The binder covers a mostly helical surface of an LTXXQ motif family protein from Rhizomicrobium, along with an adjoining loop rich in proline and methionine.

Target sequence: MKFTIPALAATLLLSSAAFAQDAAPPKGPDFAARHTEMCQGHYAHAVGKLAELEVRLKLTSMQKPLFERWKNVKLANAKANSAKCADMKMPVPGERPSLLEMRQRHIAMLESRLADMKAETPSLEAFVKSLDEAQVKILTREAHEARGRFFEHRGPMGHGPMGQGPMGMMNGPHHPQHAMLDGGMPMGADD

The starting design is a 65-residue minibinder: SPKEEAEKFGQKLRDAVEEIGDKDAEFLLEPYNYYKEELKDDEDLFAFFAEFLKQLFELLKADDI

Modelled complex:
Amino acid sequence: MKFTIPALAATLLLSSAAFAQDAAPPKGPDFAARHTEMCQGHYAHAVGKLAELEVRLKLTSMQKPLFERWKNVKLANAKANSAKCADMKMPVPGERPSLLEMRQRHIAMLESRLADMKAETPSLEAFVKSLDEAQVKILTREAHEARGRFFEHRGPMGHGPMGQGPMGMMNGPHHPQHAMLDGGMPMGADD
Amino acid sequence: SPKEEAEKFGQKLRDAVEEIGDKDAEFLLEPYNYYKEELKDDEDLFAFFAEFLKQLFELLKADDI
């Protein structure tokens, strides 16, 4: 028999009496919620970018399976990175990570980056080898735009736009600015 | 210095938004600007927050094409 009330009655009592929204204060700026939303949006943007690229490449029936394999690897990486993003909790005032915790986090990020590149490379190589010259130009342009100026490296002998991090906007390319101290990440290692 | 690194990162975020409409940078600018104002009297703490945001940004940029 199940008339059956028990759980429903308890729920109703909670609904009617104690469903205070205890009233969380208004949440702007609730960066914990915004942080999670940003991390989830990253995956959605990766999906959208690859869908747009697929349309622009005008793939043949022979190329489409190779694109799908590459796309699936990239999206698996992006989904894992969205989850890692969500797990990196926003610090609160009064919290200071130790030097060792910061070092360990940096090491883990570098290892993760390397693993992602290794996982992607076989499918990317197979896909790129299937492309004609016009398609390679489209893909190359997309890769350059995604990297932008903040992945540029400017070593001590480097040239202006190849520097790490943002360049000093006032310096112009004729006088390579002394490299920014943090050199940025030399993302050019992807070749 | 940590203060200079935090300011350089802020400019990197603004440039990414202005030049390519980077959505991750758009989201990170909000907490960056908030913490810059809220922690203006504790530059070392702001630098820790900015470094955290920088690490988030670099994690996400690994997925660029």

Its second helix lies against target F31, R34 and M38, its third runs along the target's M88–R96 loop, and its tail reaches target H42 and K74. All structures and binding effects here come from computation rather than measurement. Each candidate edits the current lead, initially this starting design.

## Candidate 1

Is E5L/F49Q predicted to sacrifice binding strength? Result: Yes, a great deal of it.

Binder F49, in the third helix, packs against target P91, V92 and P93, while E5 has no steady contact. The variant finds no reliable binding position. Putting a polar amide against that nonpolar loop is the likelier cause, though the edits are not tested separately.

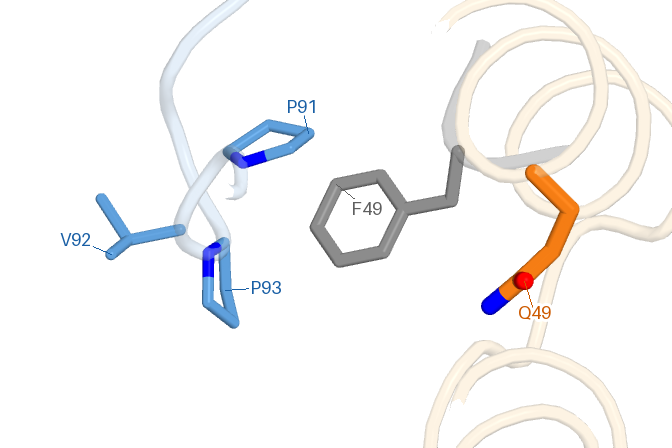
F49Q beside target P91, V92 and P93, with the variant overlaid on the earlier pose (old side chain gray, new one orange, target residues blue). The close-ups each come from a single predicted structure, whose polar contacts are dashed; only those that persist from model to model count as bonds in the text.

## Candidate 2

Is the F52W/E58V variant expected to bind the target worse? Result: Yes, worse.

Binder W52 keeps the phenylalanine's contacts with target M88–P91 and hydrogen-bonds to the K89 backbone, but loses target H35. V58 gives up a glancing touch on target M109. The binder shifts and its L28 leaves target M38, suggesting that the larger ring fits less well.

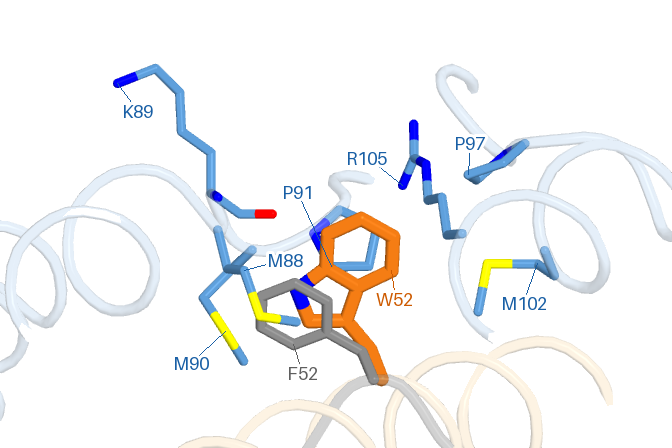
F52W against target M88, K89, M90 and P91.

## Candidate 3

Does K12N/Y35A compromise predicted recognition of the target? Result: Yes, recognition is compromised.

Binder Y35, in the second helix, rests on target F31 and hydrogen-bonds to the P91 backbone. Alanine does neither, and the binder moves. Position 12 has no steady contact before or after, so the missing tyrosine probably matters more.

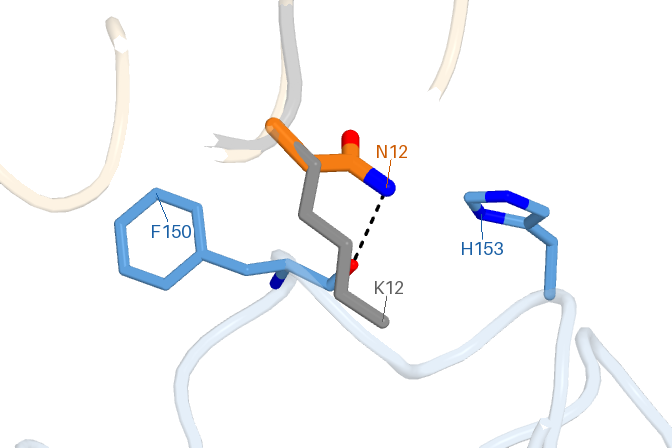
K12N near target F150 and H153, with the old binder overlaid on the new pose.

## Candidate 4

Does F27L/L59R give better predicted affinity than the current lead has? Result: No, poorer affinity.

The binder shifts, and position 27 trades target M38 for G41. Binder R59 still meets target N81 and K84 but loses the leucine's contact with C85. It also brings a positive charge close to K84, so either lost packing or repulsion could contribute.

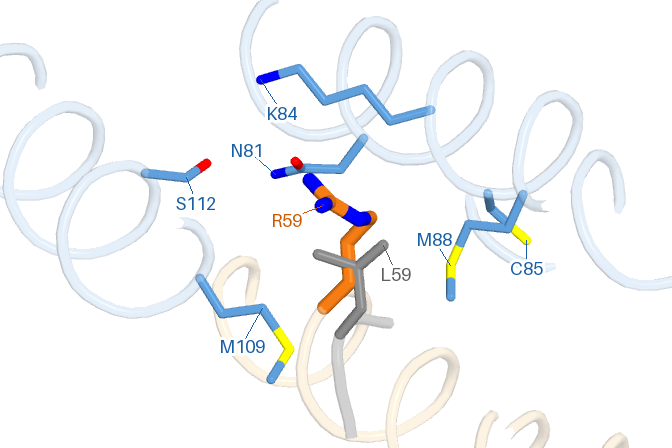
L59R near target N81, K84 and C85.

## Candidate 5

Does K8D/I20Y sacrifice binding strength in the model? Result: No, strength improves.

Binder I20, in the first helix, only grazes target E145 and A146, whereas Y20 lies against R149. Aromatic rings pair well with arginine's flat, charged end. Position 8 makes no steady contact either way. As the binder resettles, its F27 gains target R34 and H35, while its D24 exchanges a hydrogen bond to target H42 for packing on M38. Both edits carry forward in the new lead.

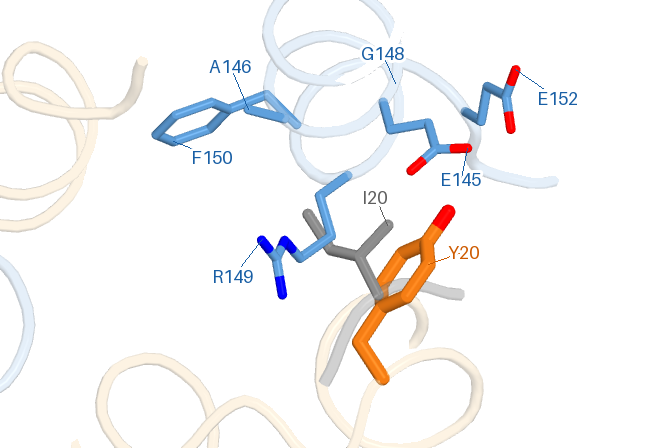
I20Y beside target E145, A146 and R149.

## Candidate 6

Is the E19K/L53I variant predicted to bind worse? Result: Yes, worse.

Binder L53 packs against target M90, which isoleucine only brushes, perhaps because it branches closer to the backbone. Binder A62 also loses its backbone hydrogen bond to target R113. The charge reversal at 19 involves no steady contact, but cannot be ruled out.

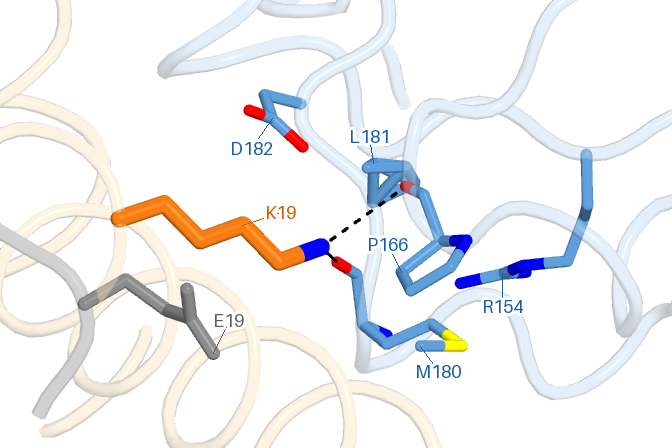
E19K with target R154, M180, L181 and D182.

## Candidate 7

Is F27D/L60W expected to compromise recognition? Result: Yes, recognition suffers.

Binder F27 spans target F31, R34, H35 and M38; aspartate leaves this patch and hydrogen-bonds to target H45. Binder W60 retains target H42 and C85 but loses the leucine's contact with M38. The pose changes, and the nonpolar packing lost around M38 plausibly outweighs the new polar contacts.

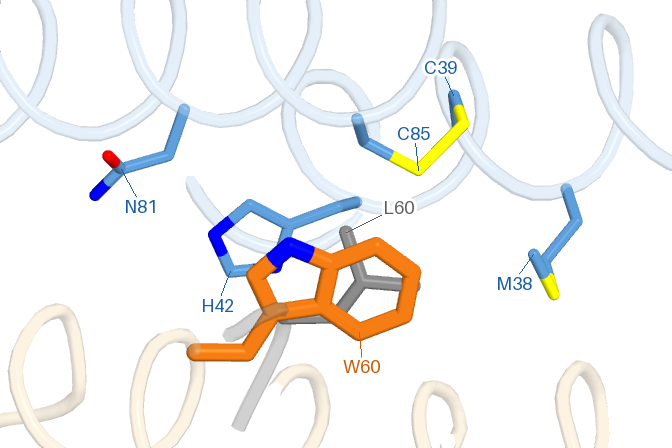
L60W among target M38, H42 and C85.

## Candidate 8

Does D15N/Y20E offer better computed affinity than the current lead? Result: No, poorer affinity.

Binder E20 still lies against target R149 and adds a salt bridge, while N15 loses the aspartate's contact with target H153. Binder F57 also leaves target F150. An exposed salt bridge competes with water, so it may be a poor exchange for the tyrosine ring.

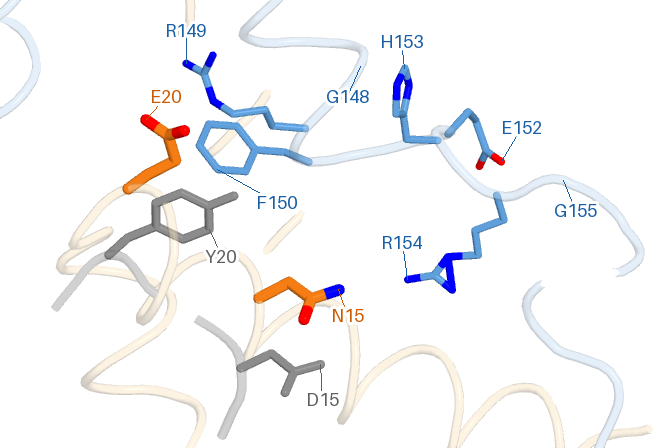
Y20E and D15N near target R149, F150 and H153.

## Candidate 9

Is D8A/D63N predicted to sacrifice binding strength? Result: Yes, strength is sacrificed.

Binder D63, in the tail, hydrogen-bonds to target H42 and N81 and packs against A78, despite the nearby negative charge of target D116. N63 keeps only the backbone hydrogen bond to target K74. Those losses may contribute, but so may D8A, although position 8 has no steady contact.

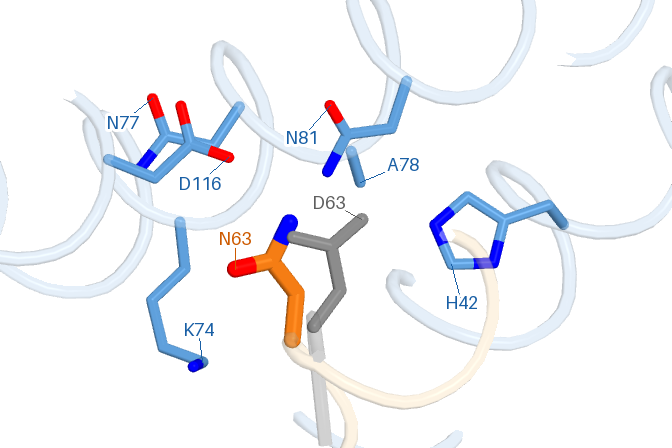
D63N among target H42, K74, N81 and D116.

## Candidate 10

Is the F48S/D63G variant expected to bind worse? Result: Yes, far worse.

Binder F48 rests on target P97 and M102, whereas serine only skims P97. Binder G63 has no side chain to engage target H42 or N81. The binder shifts, and its Y35 loses the hydrogen bond to target P91. Stripping two separate contact sites probably explains the size of the drop.

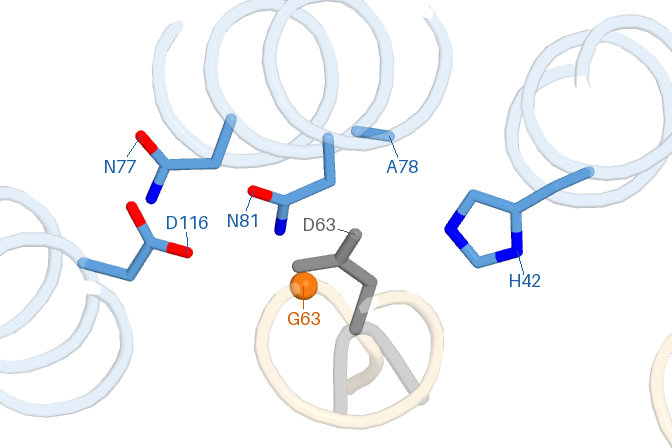
D63G near target H42, A78 and N81.

## Candidate 11

Does D63S/I65P compromise recognition in the model? Result: Yes, severely.

Binder S63 keeps a hydrogen bond to target H42 but loses N81 and K74. At the binder's last position, proline retains target K49 and L50 while giving up the isoleucine's contacts with L53 and E142. Both edits seem to loosen the tail's hold.

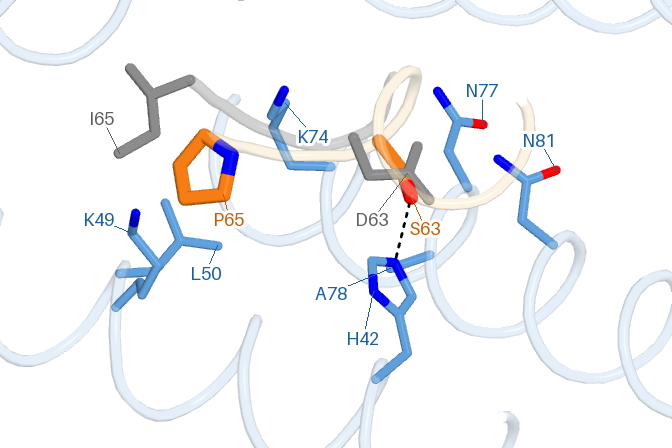
D63S and I65P near target H42, K49, L50 and N81.

## Candidate 12

Does Y34F/I65R give better predicted affinity than the current lead has? Result: No, far poorer affinity.

Binder Y34 lies against target P29, F31 and P93, and the edit removes only its hydroxyl. I65R puts a charge beside target K49 and the nonpolar L50 and L53, which looks more disruptive. No dependable pose emerges, so the cause remains uncertain.

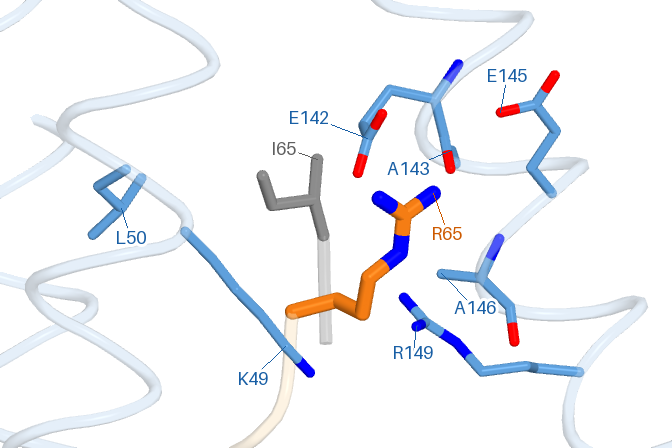
I65R near target K49, L50 and E142, with the variant overlaid on the earlier pose.

## Candidate 13

Is P31V/F49Y expected to sacrifice binding strength? Result: No, strength improves.

Binder Y49 keeps the ring packing on target P91, V92 and P93 and adds hydrogen bonds to the backbone of V92 and E95. Binder V31 meets target F31 and M90 just as proline does, and may steady the second helix. Binder F27 gains target M90 while binder L53 loses it. Either edit could help, and both carry forward in the new lead.

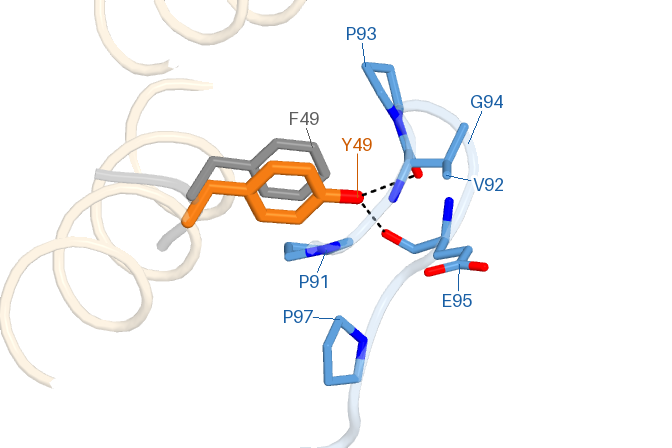
F49Y along target P91, V92, P93 and E95.

## Candidate 14

Is the E4A/F27W variant predicted to bind worse? Result: Yes, worse.

Binder W27 keeps target R34, H35 and M38 but loses F31 and M90. The binder shifts, weakening the packing of its L28, V31 and Y34. Position 4 has no steady contact, so an oversized ring is the likelier explanation.

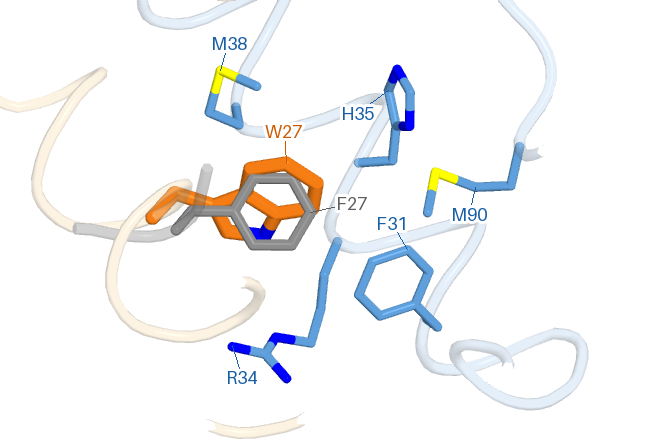
F27W among target F31, R34, H35, M38 and M90.

## Candidate 15

Does D15N/L56I compromise predicted recognition? Result: No, recognition is essentially unaffected.

Binder I56 keeps target M88 and trades M38 and C85 for H35, so this site appears to accept either nonpolar shape. Binder N15 picks up target H153. The neutral outcome hints that Y20E mattered more than D15N in candidate 8. The current lead stays.

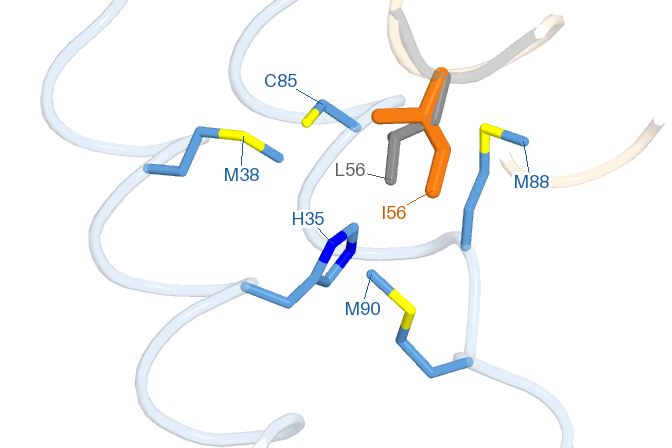
L56I among target H35, M38, C85 and M88.

## Candidate 16

Does L56I/D63N give better computed affinity than the current lead has? Result: No, about equal affinity.

Binder I56 meets target H35, M88 and M90. Binder N63 again loses target H42 and N81, but this time hydrogen-bonds to D116, replacing a like-charge pairing. That may compensate, which could explain the difference from candidate 9, though the other residues differ too. Neither edit is kept.

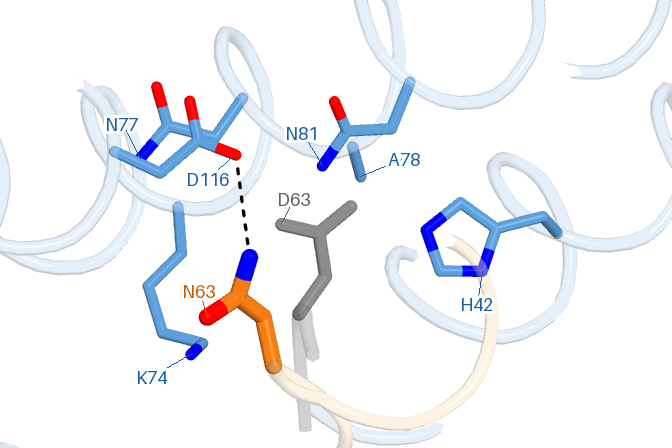
D63N beside target H42, K74, N81 and D116.

## Candidate 17

Does E5S/F27V sacrifice binding strength in the model? Result: Yes, strength is sacrificed.

Binder V27 reaches target R34 and M38 but loses F31, H35 and M90, probably because it is too small to span the patch. Position 5 has no steady contact either way.

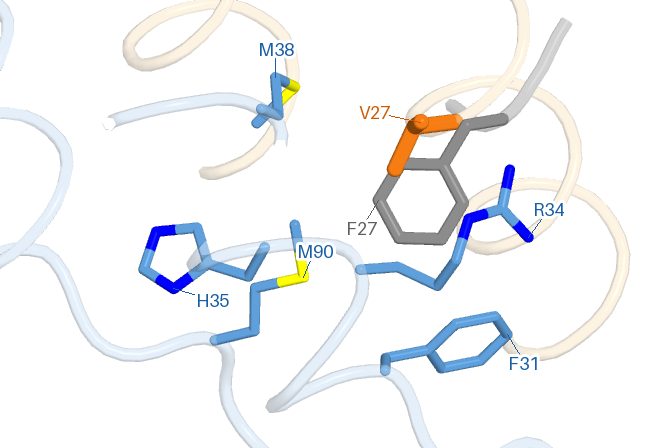
F27V near target F31, R34, H35, M38 and M90.

## What this target wants

The best design is candidate 13, carrying K8D/I20Y/P31V/F49Y. It is predicted to bind far better than the start, with a confidently modelled interface.

Final sequence: SPKEEAEDFGQKLRDAVEEYGDKDAEFLLEVYNYYKEELKDDEDLFAFYAEFLKQLFELLKADDI

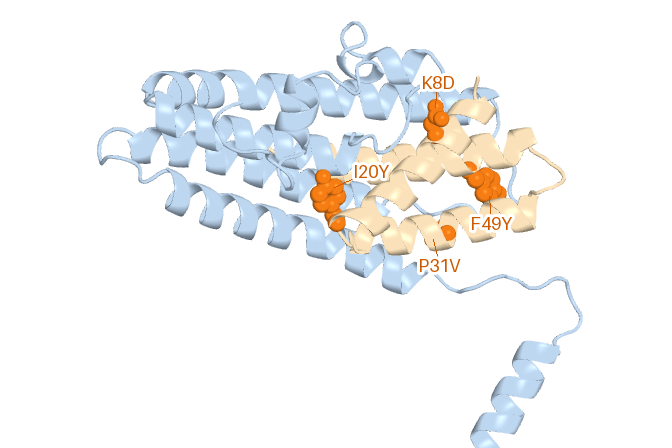
The final complex, with the target pale blue, the binder pale orange and side chains that differ from the start as orange spheres.

Although paired edits leave individual contributions uncertain, the predictions favor a largely aromatic binding face. Along the target's M88–P97 loop, they favor binder F48 and F52, plus Y35 and Y49, which both pack and hydrogen-bond to the backbone. Binder Y20 suits target R149. Phenylalanine suits binder position 27 beside target M38, where variants with leucine, aspartate, tryptophan or valine all fare worse.

The predictions also favor leucines at binder 53, 59 and 60, leucine or isoleucine at 56, and a nonpolar I65 against target L50, L53 and W70. Aspartate is the safest choice at binder 63, reaching target H42 and N81, with asparagine tolerated in one setting. They argue against enlarging these packed residues to tryptophan, replacing rings with small or polar side chains, shortening the tail's side chains, and placing arginine beside target K49 or K84.